# Fitting a minibinder to a charged patch on a DUF4178 protein

How does a small helical protein grip a surface where acids, bases and a few greasy side chains sit close together? That is the problem posed by this site on a DUF4178 domain-containing protein from Gammaproteobacteria.

Target sequence: MLIELEKARTRKNVVRIFREELDGPDSWSDGFVVDANEEMVLLQLVDDSVRLNGYQILFLEDISDFAHPAPFNDFQKRVLALREEDVADPEVDLDDLAVLLMDISEEYGLVTLHREEVEPDSCEIGRVIRADAVTYELEEIGSDARWFDDTFEYDLYDITRIEFGGAYEEALLMANEDMGEDSYELSDDYPDDDRAEDEQ

Starting binder, 73 residues: NEEEDELRAFAEERLQEIQQEFDDGNLSEDEALEALEQLNAQIEEMAEEFGDPAFGARLVVELTREFVAHILQ

Folding the sequences together gives this model.
Amino acid sequence: MLIELEKARTRKNVVRIFREELDGPDSWSDGFVVDANEEMVLLQLVDDSVRLNGYQILFLEDISDFAHPAPFNDFQKRVLALREEDVADPEVDLDDLAVLLMDISEEYGLVTLHREEVEPDSCEIGRVIRADAVTYELEEIGSDARWFDDTFEYDLYDITRIEFGGAYEEALLMANEDMGEDSYELSDDYPDDDRAEDEQ
Amino acid sequence: NEEEDELRAFAEERLQEIQQEFDDGNLSEDEALEALEQLNAQIEEMAEEFGDPAFGARLVVELTREFVAHILQ
């Protein structure tokens, strides 16, 4: 598998990756191979609108099949070239999963972590603040772009998919940063006296 | 560190031999890929023996990239 991923990376073709046991037979990921080793592959994702949209890391042990090139490879590459969208190297190191999570969190602000064998219907989005060979600790952000009050600890090797640098993560960060700026309070803007609801 | 240098030198020499046999027409592409897979398995075993499997894994990726670049040029 590694040799074929390296061929796809060198030829700069879109690949289609299948994880039948985790995603079922009718779901896949389309992307450019940016980096790979014997454990993981890093993809620059191509979305349904033929735009580059973030990065995904998948584990080779979970991959049941892949197509190189992906269907419609020439069309997708032509559209991306016309849009002047170039595949970018996020410059993350795949050698150590715990270090990888810390580096993504530091460089990109948010990471999306899937634990599909444990929680198939949901994922966690946040910032990894500590990781070692066994566990990681996550400051989670909600779909309202608010940080949770508590942090959560998870088993490192429950992770089955990692996503970062996409439009949704960027939207969460943008909304979260705006809320921080909106917290600047002018002394006469908010009457907390006669029309305020009871603060309980 | 000396063990890493020795393993890297061994791996690079063996890769060059595989590439030369491929260029000379003595190995088909499939035969050269099989030889590379055997070399990579040996590298991982040797790296595990001196206690640095992470070094072995990185070296396997480096050799695979170098070989793919060679056969696709």

The binder's second and third helices face a target helix carrying L2, I3, E6, K7, R9, T10 and R11, plus strand and loop residues D35 to E38 and D95. All structures and binding effects here are computed, not measured. Each mutant is built on the current lead, initially the starting binder, and compared with it.

## E29A and E44D

Problem: Binder E29 forms a salt bridge with target K7, while E44 sits near the like-charged target E38. What do E to A at position 29 and E to D at 44 do?

Solution: Predicted binding is greatly reduced, with no reliable docking. Losing the bridge may matter, though either mutation could contribute.

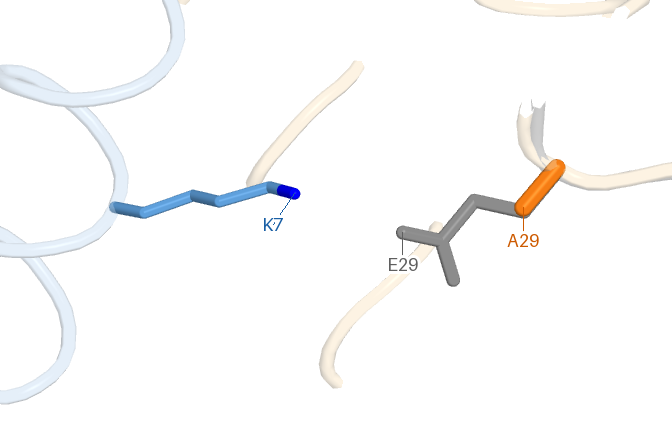
E29A beside target K7, with old side chains gray, new ones orange and target residues blue. In every panel, a dashed line is a polar contact in that particular model; a bond that most other predictions lack is treated as absent in the text.

## L36A and V61F

Problem: Binder L36 grazes target I3, and V61 rests against target N37. How do L to A at position 36 and V to F at 61 fare?

Solution: The result is a predicted loss and an uncertain binding position. Alanine may leave a gap, or phenylalanine may crowd the loop.

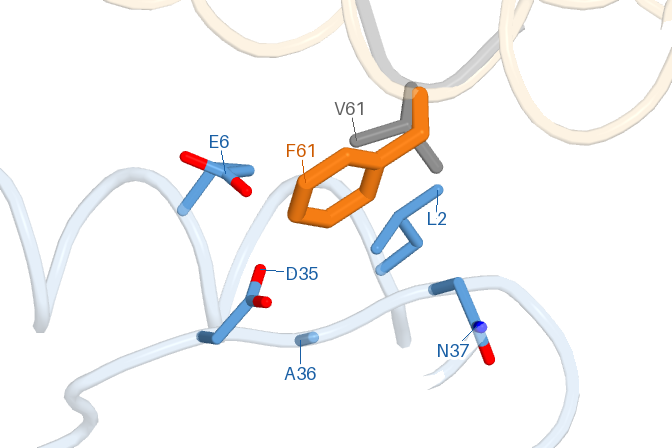
V61F with target E6 and D35 to N37.

## R58E and I71V

Problem: Binder R58 packs against and pairs with target D95; I71 brushes target K7. What follows R to E at position 58 and I to V at 71?

Solution: Predicted binding falls sharply, and no convincing complex forms. Setting an acid opposite an acid is the likelier cause.

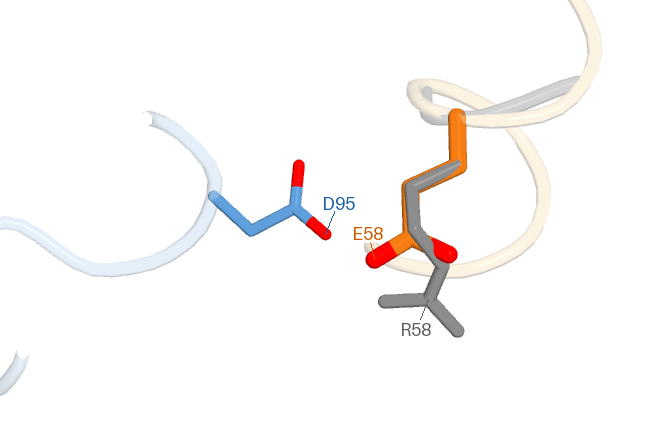
R58E with target D95.

## E29L and R65Y

Problem: Binder E29 pairs with target K7, and R65 bridges target E6 and D35 while touching E6 and R9. What about E to L at position 29 and R to Y at 65?

Solution: The pair is predicted to be very harmful, leaving placement unresolved. Both replacements are neutral, which probably sacrifices useful salt bridges.

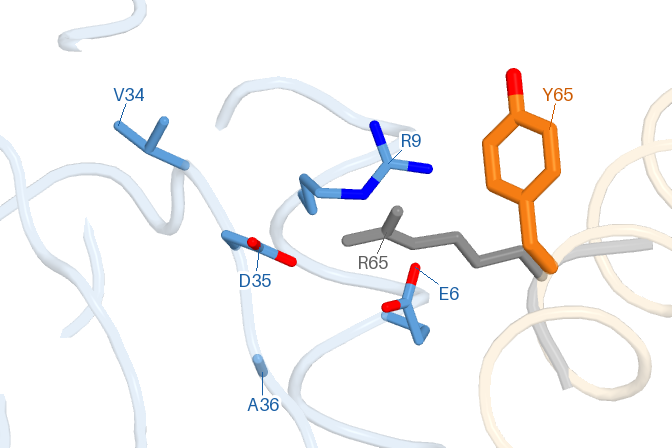
R65Y with target E6, R9 and D35.

## E29Y

Problem: What does Y do alone in place of E at position 29, the partner of target K7?

Solution: Predicted binding is reduced and docking becomes doubtful. Tyrosine can hydrogen-bond but is uncharged, suggesting that the acid itself matters.

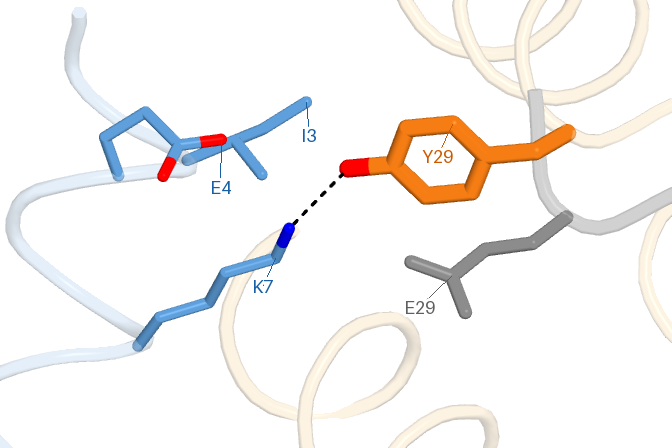
E29Y with target I3, E4 and K7.

## L72D

Problem: Binder L72 lies against target T10 and R11. How does L to D at position 72 suit these neighbors?

Solution: A large predicted loss follows, without a dependable pose. Despite the nearby arginine, a short acid apparently cannot replace leucine's nonpolar packing.

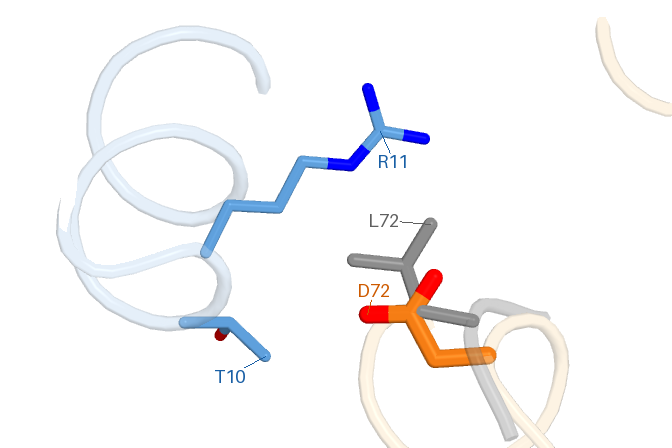
L72D with target T10 and R11.

## R65Y and V68Y

Problem: Binder R65 bridges target E6 and D35, and V68 contacts target E6 and K7. What comes of R to Y at position 65 and V to Y at 68?

Solution: Predicted binding is much reduced, with no settled arrangement. The lost charge, the two bulky rings, or both could be responsible.

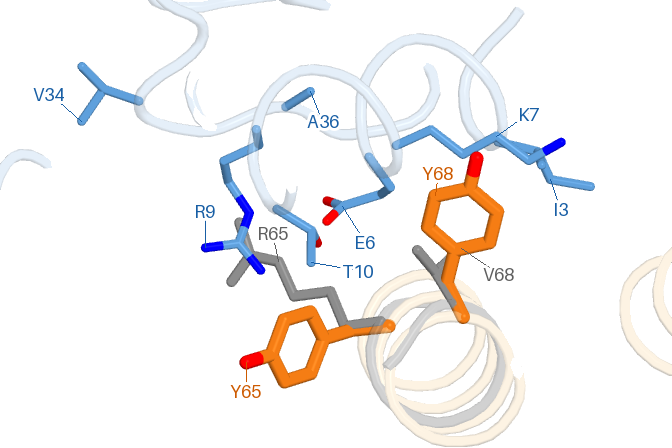
V68Y and R65Y with target E6, K7 and R9.

## V60M and R65M

Problem: Binder V60 leans on target E38, near R65's bridges to target E6 and D35. How do V to M at position 60 and R to M at 65 compare?

Solution: They bring a heavy predicted loss and no trustworthy docking. Methionine offers reach without charge, again hinting that position 65 needs a base.

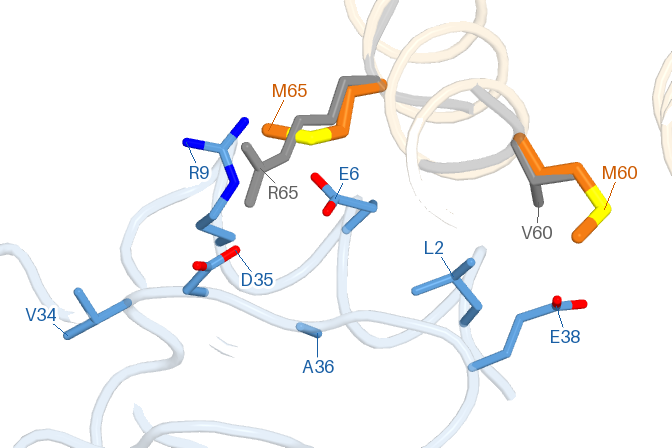
R65M and V60M with target E6, D35 and E38.

## T64V

Problem: Binder T64 packs against target I3 and E6. What is the effect of T to V at position 64?

Solution: Predicted binding is improved, and this mutant becomes the current lead. V64 keeps both contacts and adds target L2. Swapping a hydroxyl for a methyl preserves the shape and probably suits these greasy neighbors.

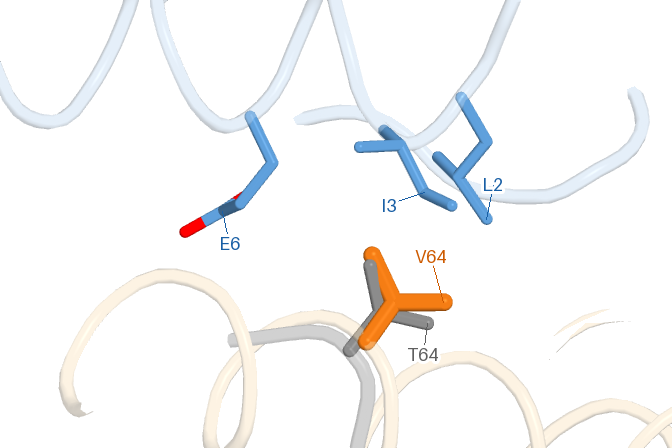
T64V with target L2, I3 and E6.

## E29F and V64A

Problem: Binder E29 pairs with target K7, and V64 touches target L2, I3 and E6. What happens with E to F at position 29 and V to A at 64?

Solution: Predicted binding drops steeply and the pose is uncertain. The mutant plausibly gives up both a salt bridge and close packing.

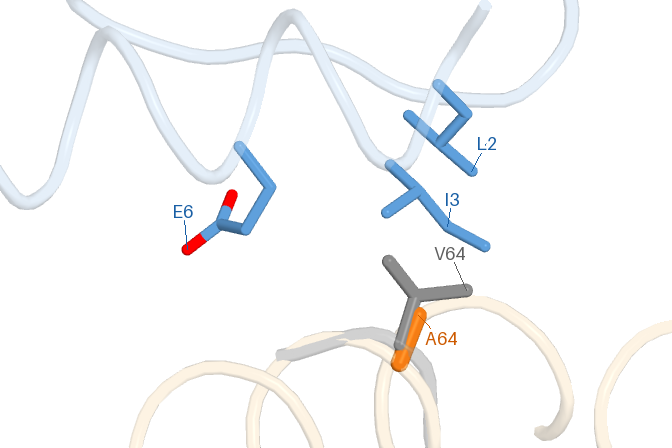
V64A with target L2, I3 and E6.

## Q42E and R65K

Problem: Binder Q42 has no stable target contact; R65 bridges target E6 and D35 near target R9. What do Q to E at position 42 and R to K at 65 change?

Solution: Predicted binding is essentially unchanged, so neither is kept. E42 makes no lasting contact. K65 still touches E6 and bridges only D35, perhaps offsetting the lost bridge by avoiding R9.

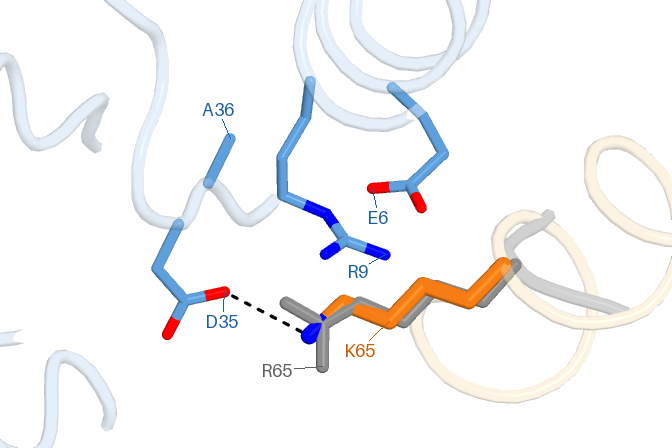
R65K with target E6, R9 and D35.

## A57S and R65K

Problem: Binder A57 skims target E38, while R65 pairs with target E6 and D35. How does A to S at position 57 combine with R to K at 65?

Solution: This is a predicted gain, and both join the current lead. S57 hydrogen-bonds to E38, and K65 keeps the D35 bridge. Since the previous lysine mutant is neutral, serine is the likelier contributor, though it is untested alone.

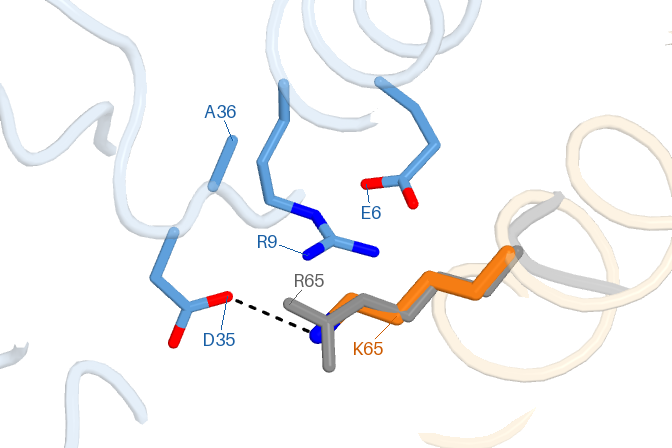
R65K with target E6, R9 and D35.

## N40L and A69P

Problem: Neither N40 nor A69 of the binder steadily touches the target. What results from N to L at position 40 and A to P at 69?

Solution: The pair is predicted to be helpful and is carried forward. L40 packs on target I3, while P69 lightly touches target E6, R9 and T10.

Elsewhere, binder E29 switches from target K7 to R11, L33 moves from target I3 to K7, E37 reaches I3, and K65 stops packing on E6. Leucine may cover I3 better, and proline may reshape its helix, but their effects cannot be separated.

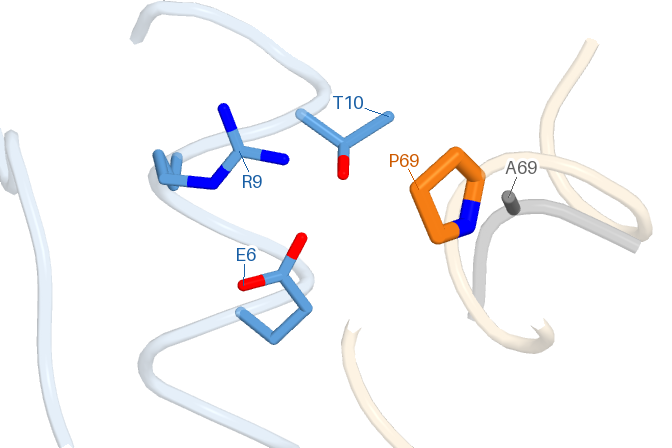
A69P with target E6, R9 and T10.

## E29H

Problem: Binder E29 now pairs with target R11. How does E to H at position 29 fare?

Solution: Predicted binding is greatly reduced, with no credible docking. Histidine lacks the negative charge, as does every replacement tried here, which likely explains the shared pattern.

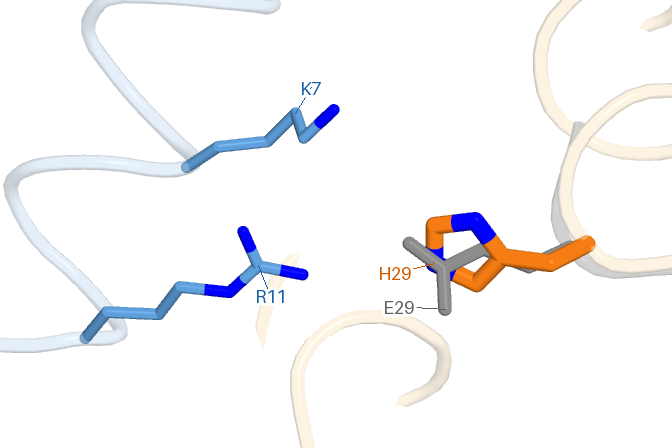
E29H with target K7 and R11.

## V64K and V68S

Problem: Binder V64 and V68 together cover target L2, I3, E6 and K7. What do V to K at position 64 and V to S at 68 bring?

Solution: The predicted loss is large and placement is unclear. Lysine could in principle pair with E6, but two polar replacements probably disrupt the nonpolar contact.

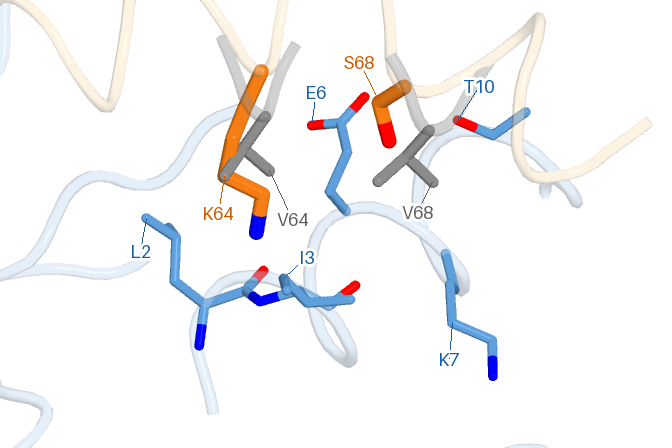
V64K and V68S with target L2, I3, E6 and K7.

## S57R and K65R

Problem: Binder S57 hydrogen-bonds to target E38, and K65 bridges target D35. What follows S to R at position 57 and K to R at 65?

Solution: The combination is predicted to be harmful. R57 packs on E38 without the hydrogen bond. R65 bridges target E6 and D35 but also presses on the positive target R9. Either change may carry a cost.

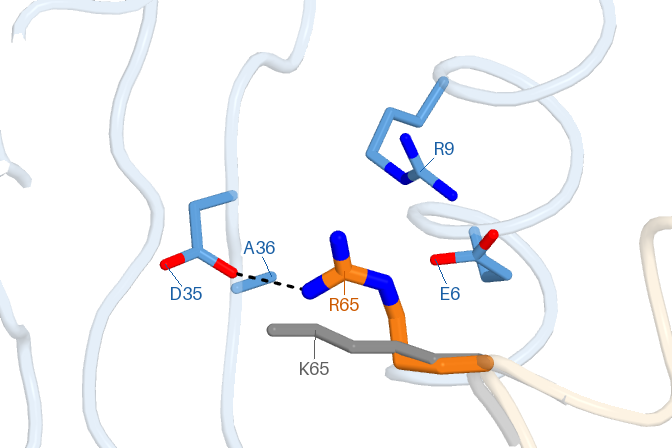
K65R with target E6, R9 and D35.

## V64I and K65R

Problem: Binder V64 contacts target L2, I3 and E6, beside K65's bridge to target D35. What about V to I at position 64 and K to R at 65?

Solution: Predicted binding is sharply reduced. Both positions keep their partners, and binder P69 packs more firmly on target T10, so the contacts do not explain the loss.

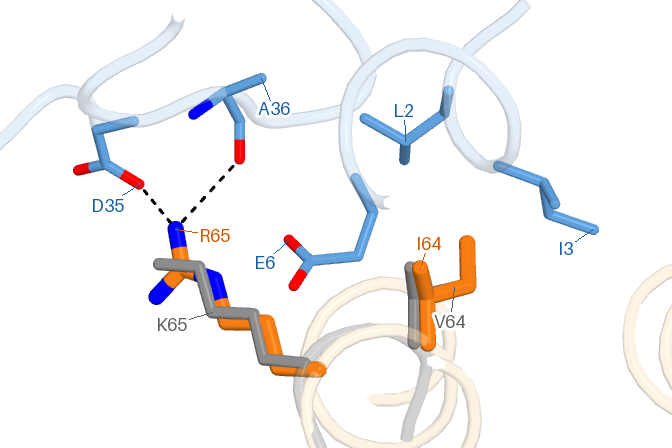
V64I and K65R with target L2, I3, E6 and D35.

## The resulting design

The best design carries N40L, A57S, T64V, R65K and A69P. Its modelled interface is confident, and its predicted binding is far better than the starting binder's.

Final binder: NEEEDELRAFAEERLQEIQQEFDDGNLSEDEALEALEQLLAQIEEMAEEFGDPAFGSRLVVELVKEFVPHILQ

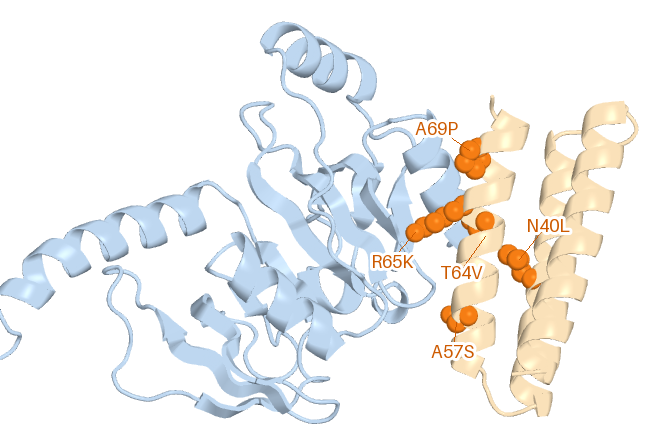
The final complex, with the target pale blue, the binder pale orange and changed side chains as orange spheres.

## What this target wants

The predictions favor a nonpolar center with well-matched polar partners around it. Binder V64 fits against target L2, I3 and E6, with L36 and L40 also covering I3. Binder L33, V68 and L72 extend the packing along target K7 to R11, while V60 and V61 meet the target loop.

Around that center, they favor an acid at binder position 29 for target K7 or R11, a base at 65 for target D35, and a small hydrogen-bond donor at 57 for target E38.

Single mutations argue against removing the acid at 29 or putting one at 72. Paired mutations suggest, less firmly, avoiding an acid at 58, neutral residues at 65, and departures from valine at 61, 64 and 68.